# Fitting a nanobody to an HPr family phosphocarrier protein

The starting design is a nanobody (VHH) that sits against its target using CDR3 and a face formed by framework, CDR1 and CDR2 residues. The target is an HPr family phosphocarrier protein from a Planctomycetota bacterium. Every structure and outcome here is a computational prediction, and nothing has been measured in an assay.

Target sequence: MSEEVQAEVVLKNKYGLHARPATLIAQTAKPFRSTISLEKDGTRVDAKSIFGMLTLAAESGSRLIITARGEDASEAVARLSEVIESFDVDD

Starting nanobody: QVQLQESGGGLVEAGGSLRLSCLGSGLISIIKIMGWFRQAPGKEREFVASIPLISGTPNYADSVKGRFTISRDNAKNTVYLQMSSLKPEDTAVYYCAGETYSNDLVWGQGTQVTVSS

Predicted starting complex, target first:
Amino acid sequence: MSEEVQAEVVLKNKYGLHARPATLIAQTAKPFRSTISLEKDGTRVDAKSIFGMLTLAAESGSRLIITARGEDASEAVARLSEVIESFDVDD
Amino acid sequence: QVQLQESGGGLVEAGGSLRLSCLGSGLISIIKIMGWFRQAPGKEREFVASIPLISGTPNYADSVKGRFTISRDNAKNTVYLQMSSLKPEDTAVYYCAGETYSNDLVWGQGTQVTVSS
């Protein structure tokens, strides 16, 4: 049986996944014990890595898949989904 | 402990070039990616370029693509930012940054680049 948790979110802030949103995602992800990834169009990066996430070059409107594996995976996915969905639209 | 020291900043005319260097010292084996950020007065620090130390595949912000080149000399523990076709809007303090395998960032002190029109 699979022990990973996934969710899909849409990036709605105006400037996409630039340094400020990437920092907030990484800060949110870092305390979790799970391994956590963020995926766009088949390219998968570590959600705890600011430089890694900047390589996605995700624009406003991008569909992202959050994947977590570990004992706190459900909470990690829920928290990251909430953070991404709460980005200021003018950011 | 890792220390990063930038150099090569200065005043340059629009259209000119500068080469920034970032020398790493200390426990540099814990660094997986090196890169550059910049901060103009009154603005947030923004990503410029990065280079993973093993793969060597660089990434650039759209605003600098085609004008800036990041490279690494592993033997010297140094990362370079070659800046060309400089514009007044490139004026900023440029910071070297290194990301550890535990996802911590290490920052240099910054070097001023001023592009006059």

Residues are numbered sequentially along each chain, not by an antibody scheme.

In the starting model, the target's helical residue Phe51 is surrounded by the nanobody's Ile33, Phe37, Phe47, Ser50, Ala97 and Glu99. Glu99 also hydrogen-bonds to target Ser49 and to the backbone of Ile50 and Phe51. Nearby, nanobody Phe47 and Asn59 rest against target Leu54 and Thr55, respectively. Salt bridges join nanobody Glu44 to target Arg20, and nanobody Asp104 to target Lys30.

Each round makes one mutation in the template, meaning the best nanobody so far, and compares the variant with it.

## The CDR3 contact surface and neighbouring CDR1

In round 1, the Glu99Trp mutation in CDR3 seems to hurt predicted binding badly. Glutamate meets the target where the loop carrying Ser49 enters a helix, a place where backbone NH groups can donate hydrogen bonds to a carboxylate. Tryptophan is much larger and cannot accept those bonds. The variant has no reliable placement on the target, so this explanation is an inference from the template.

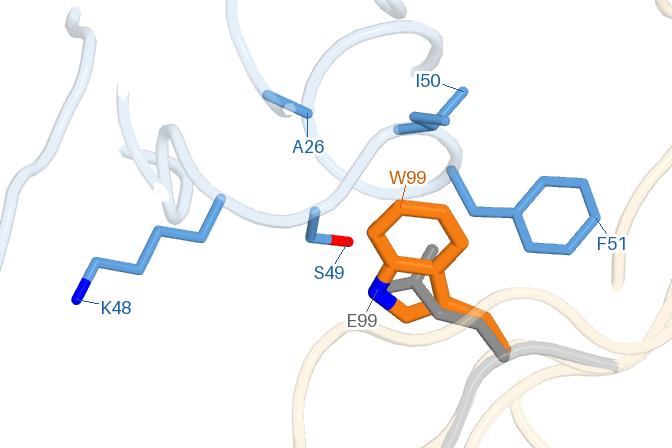
Glu99Trp is laid onto the earlier pose, with the old side chain gray, the new one orange, and target Ala26, Lys48, Ser49, Ile50 and Phe51 blue. The close-ups each come from a single predicted structure, whose polar contacts are dashed; some don't hold up in repeat predictions, and the text doesn't count them.

Introduced into the template in round 2, Met34Arg produces no net change in predicted binding. This CDR1 residue only grazes target Phe51 as either methionine or arginine, which may explain why a new charge is tolerated. Nanobody Phe37 gains contact with target Leu54, but the template stays as it is.

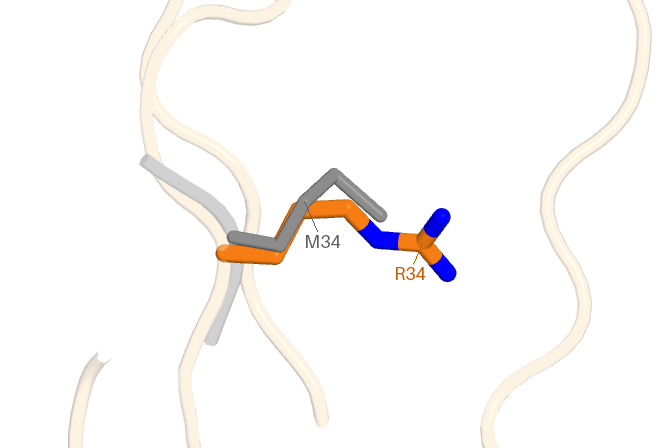
Met34Arg is shown with no target residue close enough to be drawn.

For Asp104Lys in round 3, the computed binding is about the same. Reversing this CDR3 charge removes the salt bridge to target Lys30 and leaves the lysine brushing target Gln27 and Ile50. The pose shifts: nanobody Glu44 loses its salt bridge, Ala97 its packing on target Phe51, and Glu99 its hydrogen bond to target Ser49. In exchange, nanobody Phe37, Glu44 and Phe47 gain contact with target Leu54, Tyr15 and Thr55, respectively. The gains may offset the losses, and the mutation is not kept.

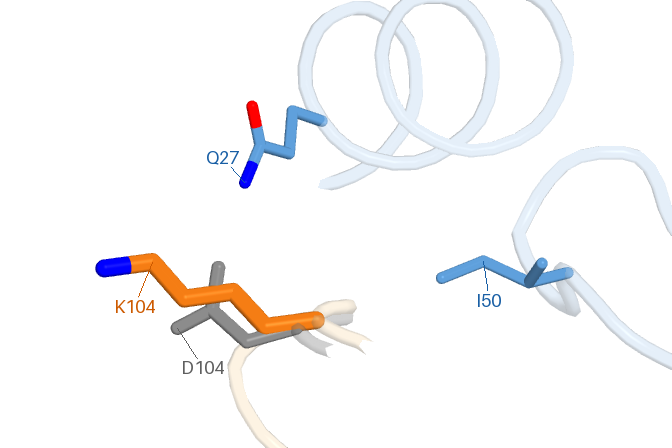
Asp104Lys is shown near target Gln27 and Ile50, with the old nanobody laid onto the new pose.

In round 4, Glu99Gln appears to do great harm to modelled binding. Glutamine has nearly the shape of glutamate, yet no dependable pose emerges. It lacks the charge and replaces an accepting oxygen with a donating NH2 group, which suggests that target Ser49 and the adjoining backbone favor the carboxylate itself.

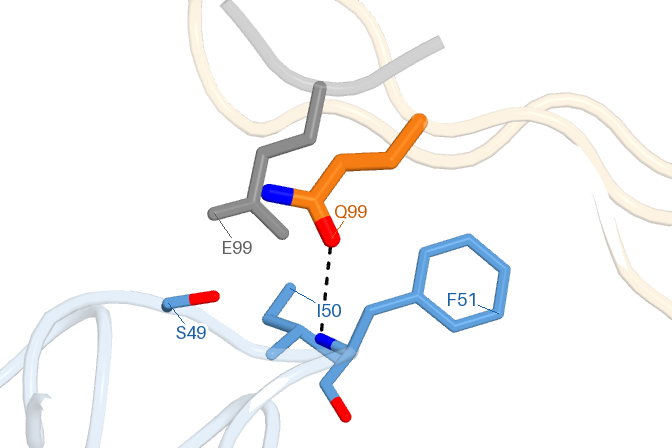
Glu99Gln is shown with target Ser49, Ile50 and Phe51.

Placed in the template in round 5, Ser102Thr leaves expected binding essentially unchanged. Both side chains make only glancing contact with target Lys30, so the extra methyl group in CDR3 probably has little to engage. Nanobody Asn103 gains contact with target Lys30 and a hydrogen bond to the backbone of Lys48, while nanobody Phe37 reaches target Leu54. These additions bring no clear benefit, and serine stays.

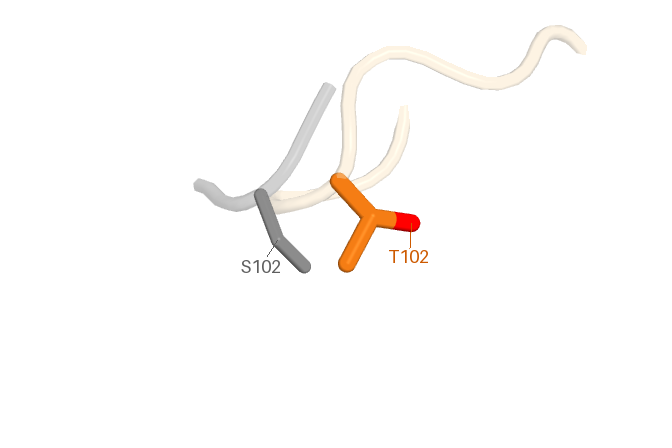
Ser102Thr is shown without target residues, as none lies near enough.

For Glu99Ala in round 6, the prediction is a decrease in binding. A methyl group cannot reproduce glutamate's hydrogen bonds to target Ser49 and the helix backbone, and the variant's position is uncertain. The loss is milder than with tryptophan or glutamine, perhaps because an empty space costs less than an ill-matched group.

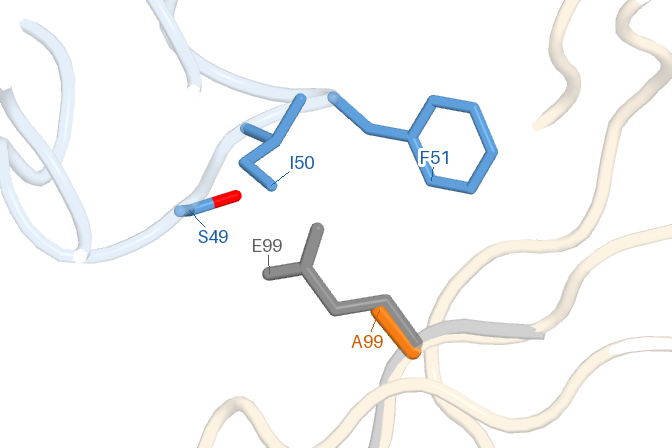
Glu99Ala is overlaid on the earlier pose beside target Ser49, Ile50 and Phe51.

## The pocket around target Phe51

In round 7, the Gly35Tyr mutation in CDR1 seems to hurt computed binding severely. Glycine, which has no side chain, lies just within reach of target Phe51. With tyrosine, the model settles on no trustworthy arrangement. A plausible reading is that the new ring claims space that the target's ring needs.

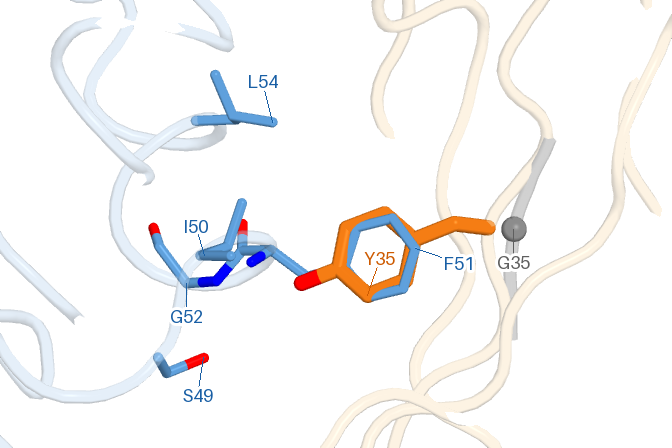
Gly35Tyr is laid onto the earlier pose with target Ser49, Ile50, Phe51, Gly52 and Leu54.

Introduced in round 8, Ala97Thr produces a gain in predicted binding. This residue at the base of CDR3 lies against target Phe51 before and after the mutation. Threonine's small branched side chain may fit the ring more closely, although the contacts alone do not explain the gain. Thr97 joins the template.

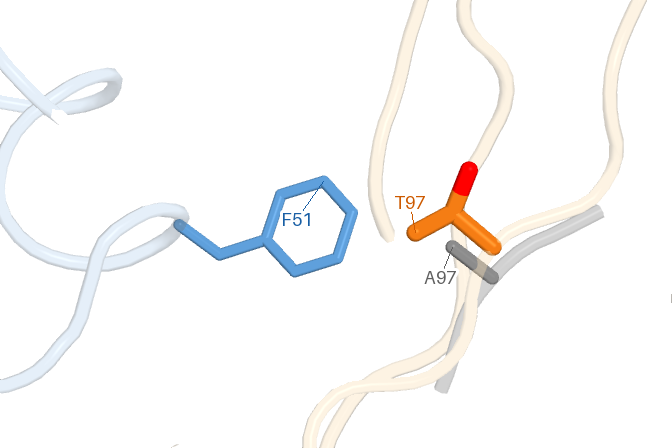
Ala97Thr is shown next to target Phe51.

For Leu105Met in round 9, the computed change in binding is an increase. Leucine at this CDR3 position contacts target Ile50, whereas methionine reaches both Ile50 and Phe51. Its longer, unbranched side chain probably adapts better to this hydrophobic pair. Nanobody Asn103 also gains a hydrogen bond from its backbone to target Lys30. Met105 is carried forward alongside Thr97.

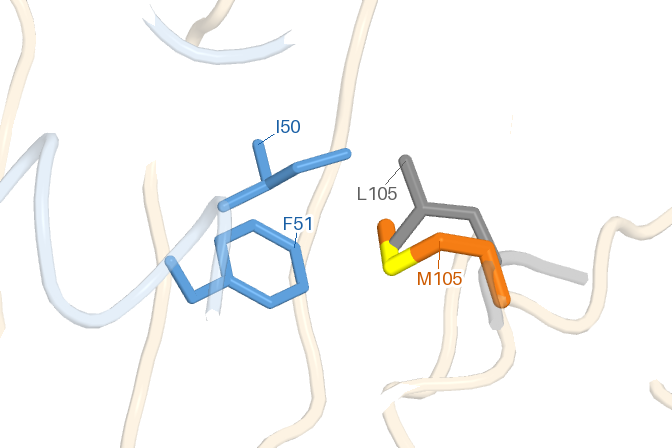
Leu105Met is shown with target Ile50 and Phe51.

In round 10, Gly35Lys appears to weaken predicted binding sharply. Glycine's light touch on target Phe51 gives way to a complex that cannot be modelled with confidence. Lysine is more flexible than tyrosine, but it would still crowd the pocket, and it would bring a charge into largely nonpolar surroundings.

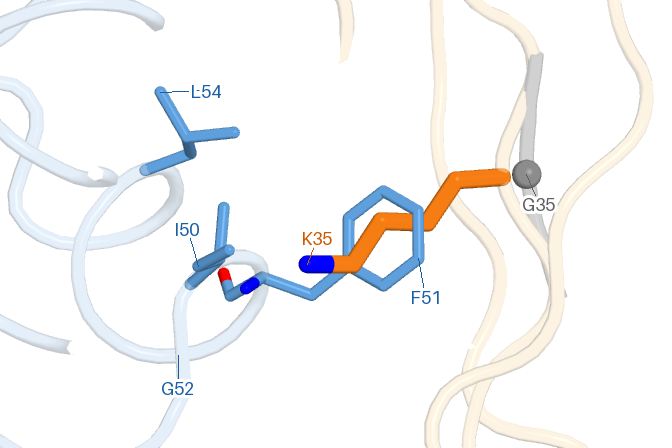
Gly35Lys is overlaid on the earlier pose near target Ile50, Phe51, Gly52 and Leu54.

Made in the template in round 11, Glu99Arg produces a large loss in expected binding. No convincing pose remains. Arginine is longer than glutamate, positively charged and a hydrogen-bond donor, so it is presumably a poor partner for the target backbone beside Ser49, which offers donors of its own.

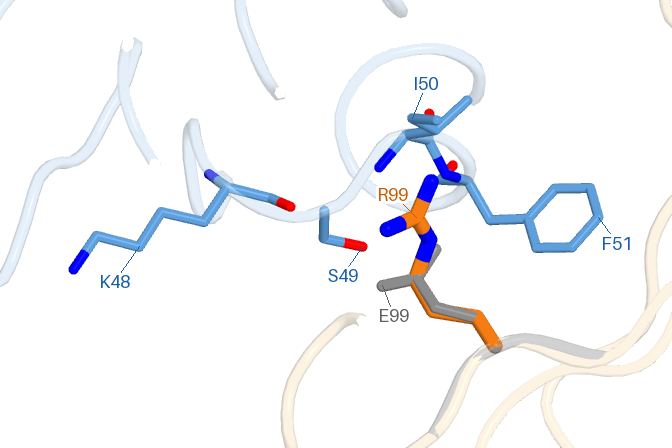
Glu99Arg is laid onto the earlier pose with target Lys48, Ser49, Ile50 and Phe51.

For Ile33Thr in round 12, modelled binding increases. Both side chains at this CDR1 position rest on target Phe51, and nanobody Asn103 gains contact with target Ser49. Threonine keeps isoleucine's branching while being smaller and more polar, which may let the surfaces settle together more comfortably. The template now carries Thr33, Thr97 and Met105.

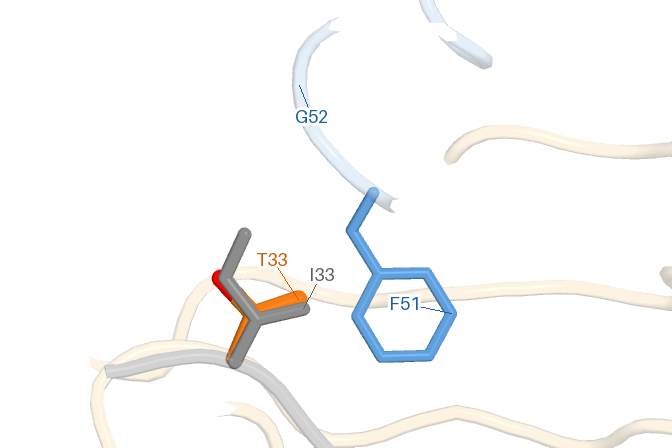
Ile33Thr is shown beside target Phe51 and Gly52.

## CDR3 along the target's Lys48–Ser49 loop

In round 13, the Glu99Asp mutation seems to hurt predicted binding greatly. In the current template, glutamate hydrogen-bonds to target Ser49 and the backbone of Ile50. Aspartate keeps the charge, the Ser49 bond and contact with target Phe51, but it is one carbon shorter and loses the backbone bond.

Elsewhere, nanobody Glu44 loses its packing and salt bridge with target Arg20, and nanobody Phe47 comes off Phe51. New contacts from nanobody Phe37 and Met105 to target Leu54, and from Phe47 to target Thr55, do not compensate. Position 99 therefore appears to need reach as well as charge.

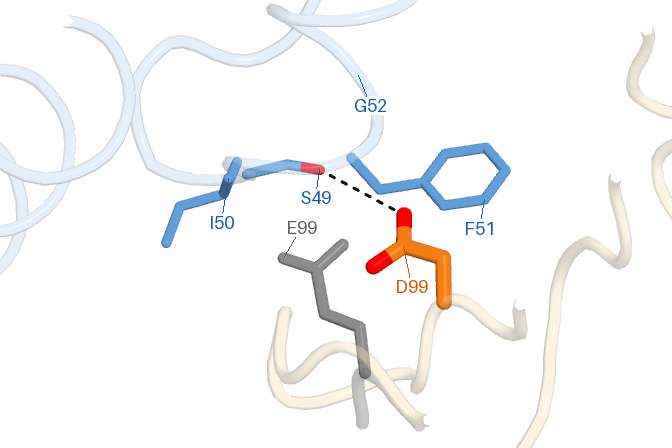
Glu99Asp is shown with target Ser49, Ile50, Phe51 and Gly52.

Introduced into the template in round 14, Asn103Tyr produces no net change in computed binding. Asparagine lies along target Lys48 and Ser49 and bonds through its own backbone to target Lys30. Tyrosine loses that bond but contacts all these residues, and it also reaches target Asp46 and hydrogen-bonds to it. Nanobody Phe37 gains contact with target Leu54 too. Additional contacts need not improve a prediction, and Asn103 stays.

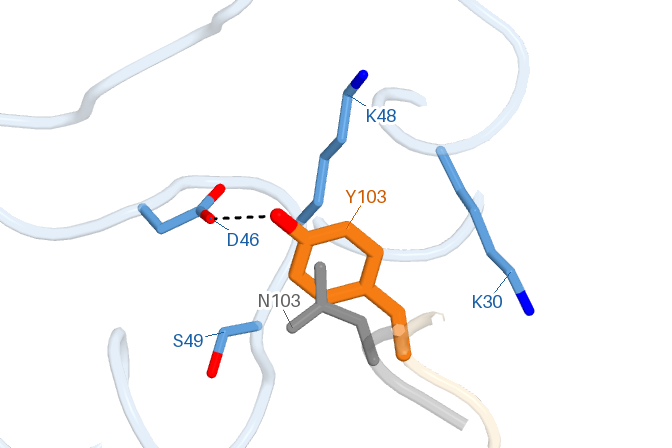
Asn103Tyr is shown with target Lys30, Asp46, Lys48 and Ser49.

## The pocket and its CDR3 rim

For Gly35Ala in round 15, the prediction is a large decrease in binding. Alanine presses against target Phe51, which glycine only skims. However, nanobody Glu44 loses its packing on target Arg20, and nanobody Asn59 loses a hydrogen bond that the template makes to the backbone of target Leu54. Even a methyl group may stop the ring from seating fully and so disturb contacts farther away.

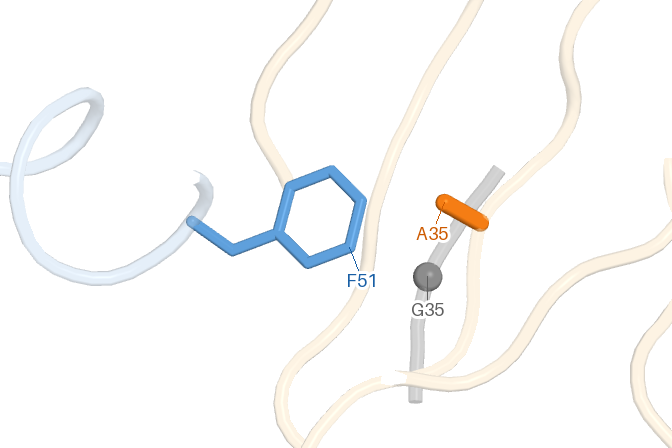
Gly35Ala is shown next to target Phe51.

In round 16, Gly35Met appears to damage modelled binding heavily. Methionine often suits aromatic rings, but putting it in place of the glycine beside target Phe51 leaves no credible pose. Aromatic, charged, small and flexible hydrophobic replacements all fare poorly here, which points to a lack of room.

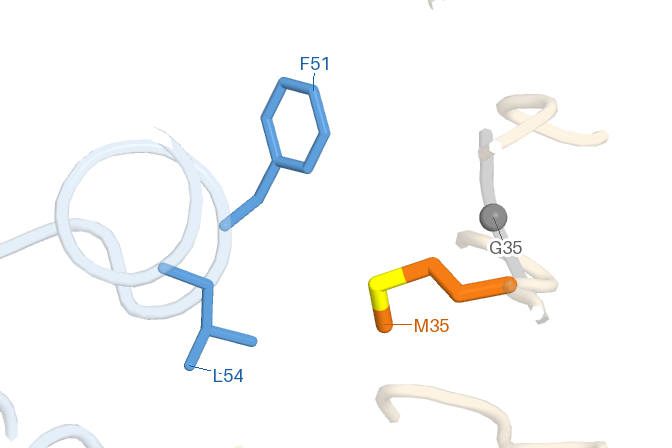
Gly35Met is shown with target Phe51 and Leu54.

Placed in the template in round 17, Asn103Gly produces a steep loss in predicted binding. The packing against target Lys48 and Ser49 disappears, as does the backbone hydrogen bond to target Lys30, leaving only faint contact with Lys30 and Lys48. Since tyrosine is tolerated, the position seems to need a side chain that covers this loop. Glycine may also make CDR3 too flexible.

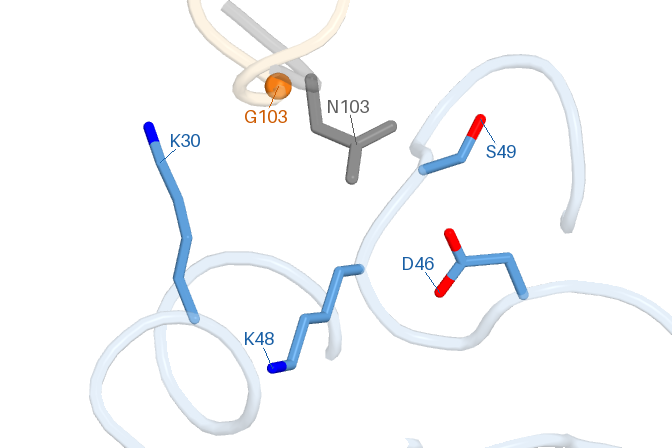
Asn103Gly is shown with target Lys30, Asp46, Lys48 and Ser49.

For Thr97Asn in round 18, expected binding falls by a wide margin. Threonine touches target Phe51 only lightly in the current template, while asparagine makes fuller contact. The closer approach may be costly because it sets a larger, more polar amide against the ring, where alanine and threonine are both accommodated. Thr97 stays.

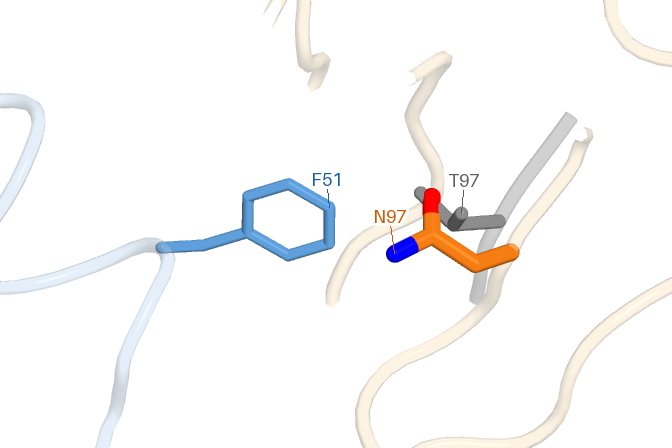
Thr97Asn is shown beside target Phe51.

## The whole interface

The best design overall is the template established in round 12, combining Ile33Thr, Ala97Thr and Leu105Met. Its predicted binding is far better than that of the starting nanobody, and its interface is modelled with confidence.

Final nanobody: QVQLQESGGGLVEAGGSLRLSCLGSGLISIIKTMGWFRQAPGKEREFVASIPLISGTPNYADSVKGRFTISRDNAKNTVYLQMSSLKPEDTAVYYCTGETYSNDMVWGQGTQVTVSS

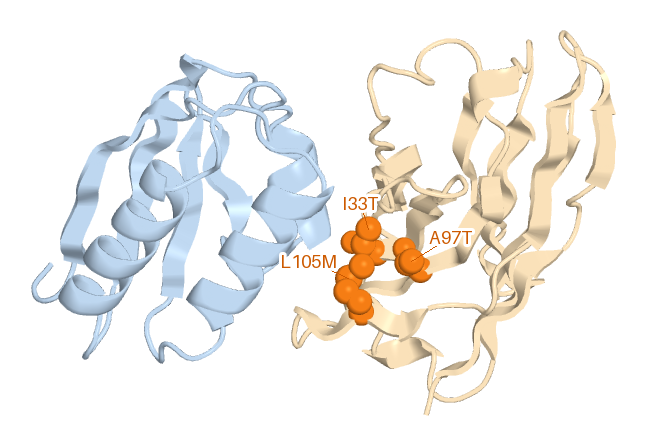
The final complex is shown with the target pale blue, the nanobody pale orange, and the side chains that differ from the start as orange spheres.

The predictions favor a binder that encloses target Phe51 without crowding it. Nanobody Phe37, Phe47 and Ser50 line this pocket, although their alternatives are untested. The gains come from modest adjustments around the ring: small, branched threonines at positions 33 and 97, and a flexible methionine at 105 that spans target Ile50 and Phe51. Position 35 is best left as glycine.

Beside the pocket, the models favor glutamate at nanobody position 99, whose charge and length suit target Ser49 and the start of the helix. Position 103 needs a side chain that covers target Lys48 and Ser49, with asparagine and tyrosine serving about equally. Nanobody positions 34, 102 and 104 tolerate the mutations tried. The salt bridges to target Arg20 and Lys30 remain in the final design, though a shifted pose without them fares about as well as its template.

The changes to avoid, according to these predictions, are adding a side chain at nanobody position 35, replacing Glu99 even with a close relative, placing asparagine at 97, and removing the side chain at 103.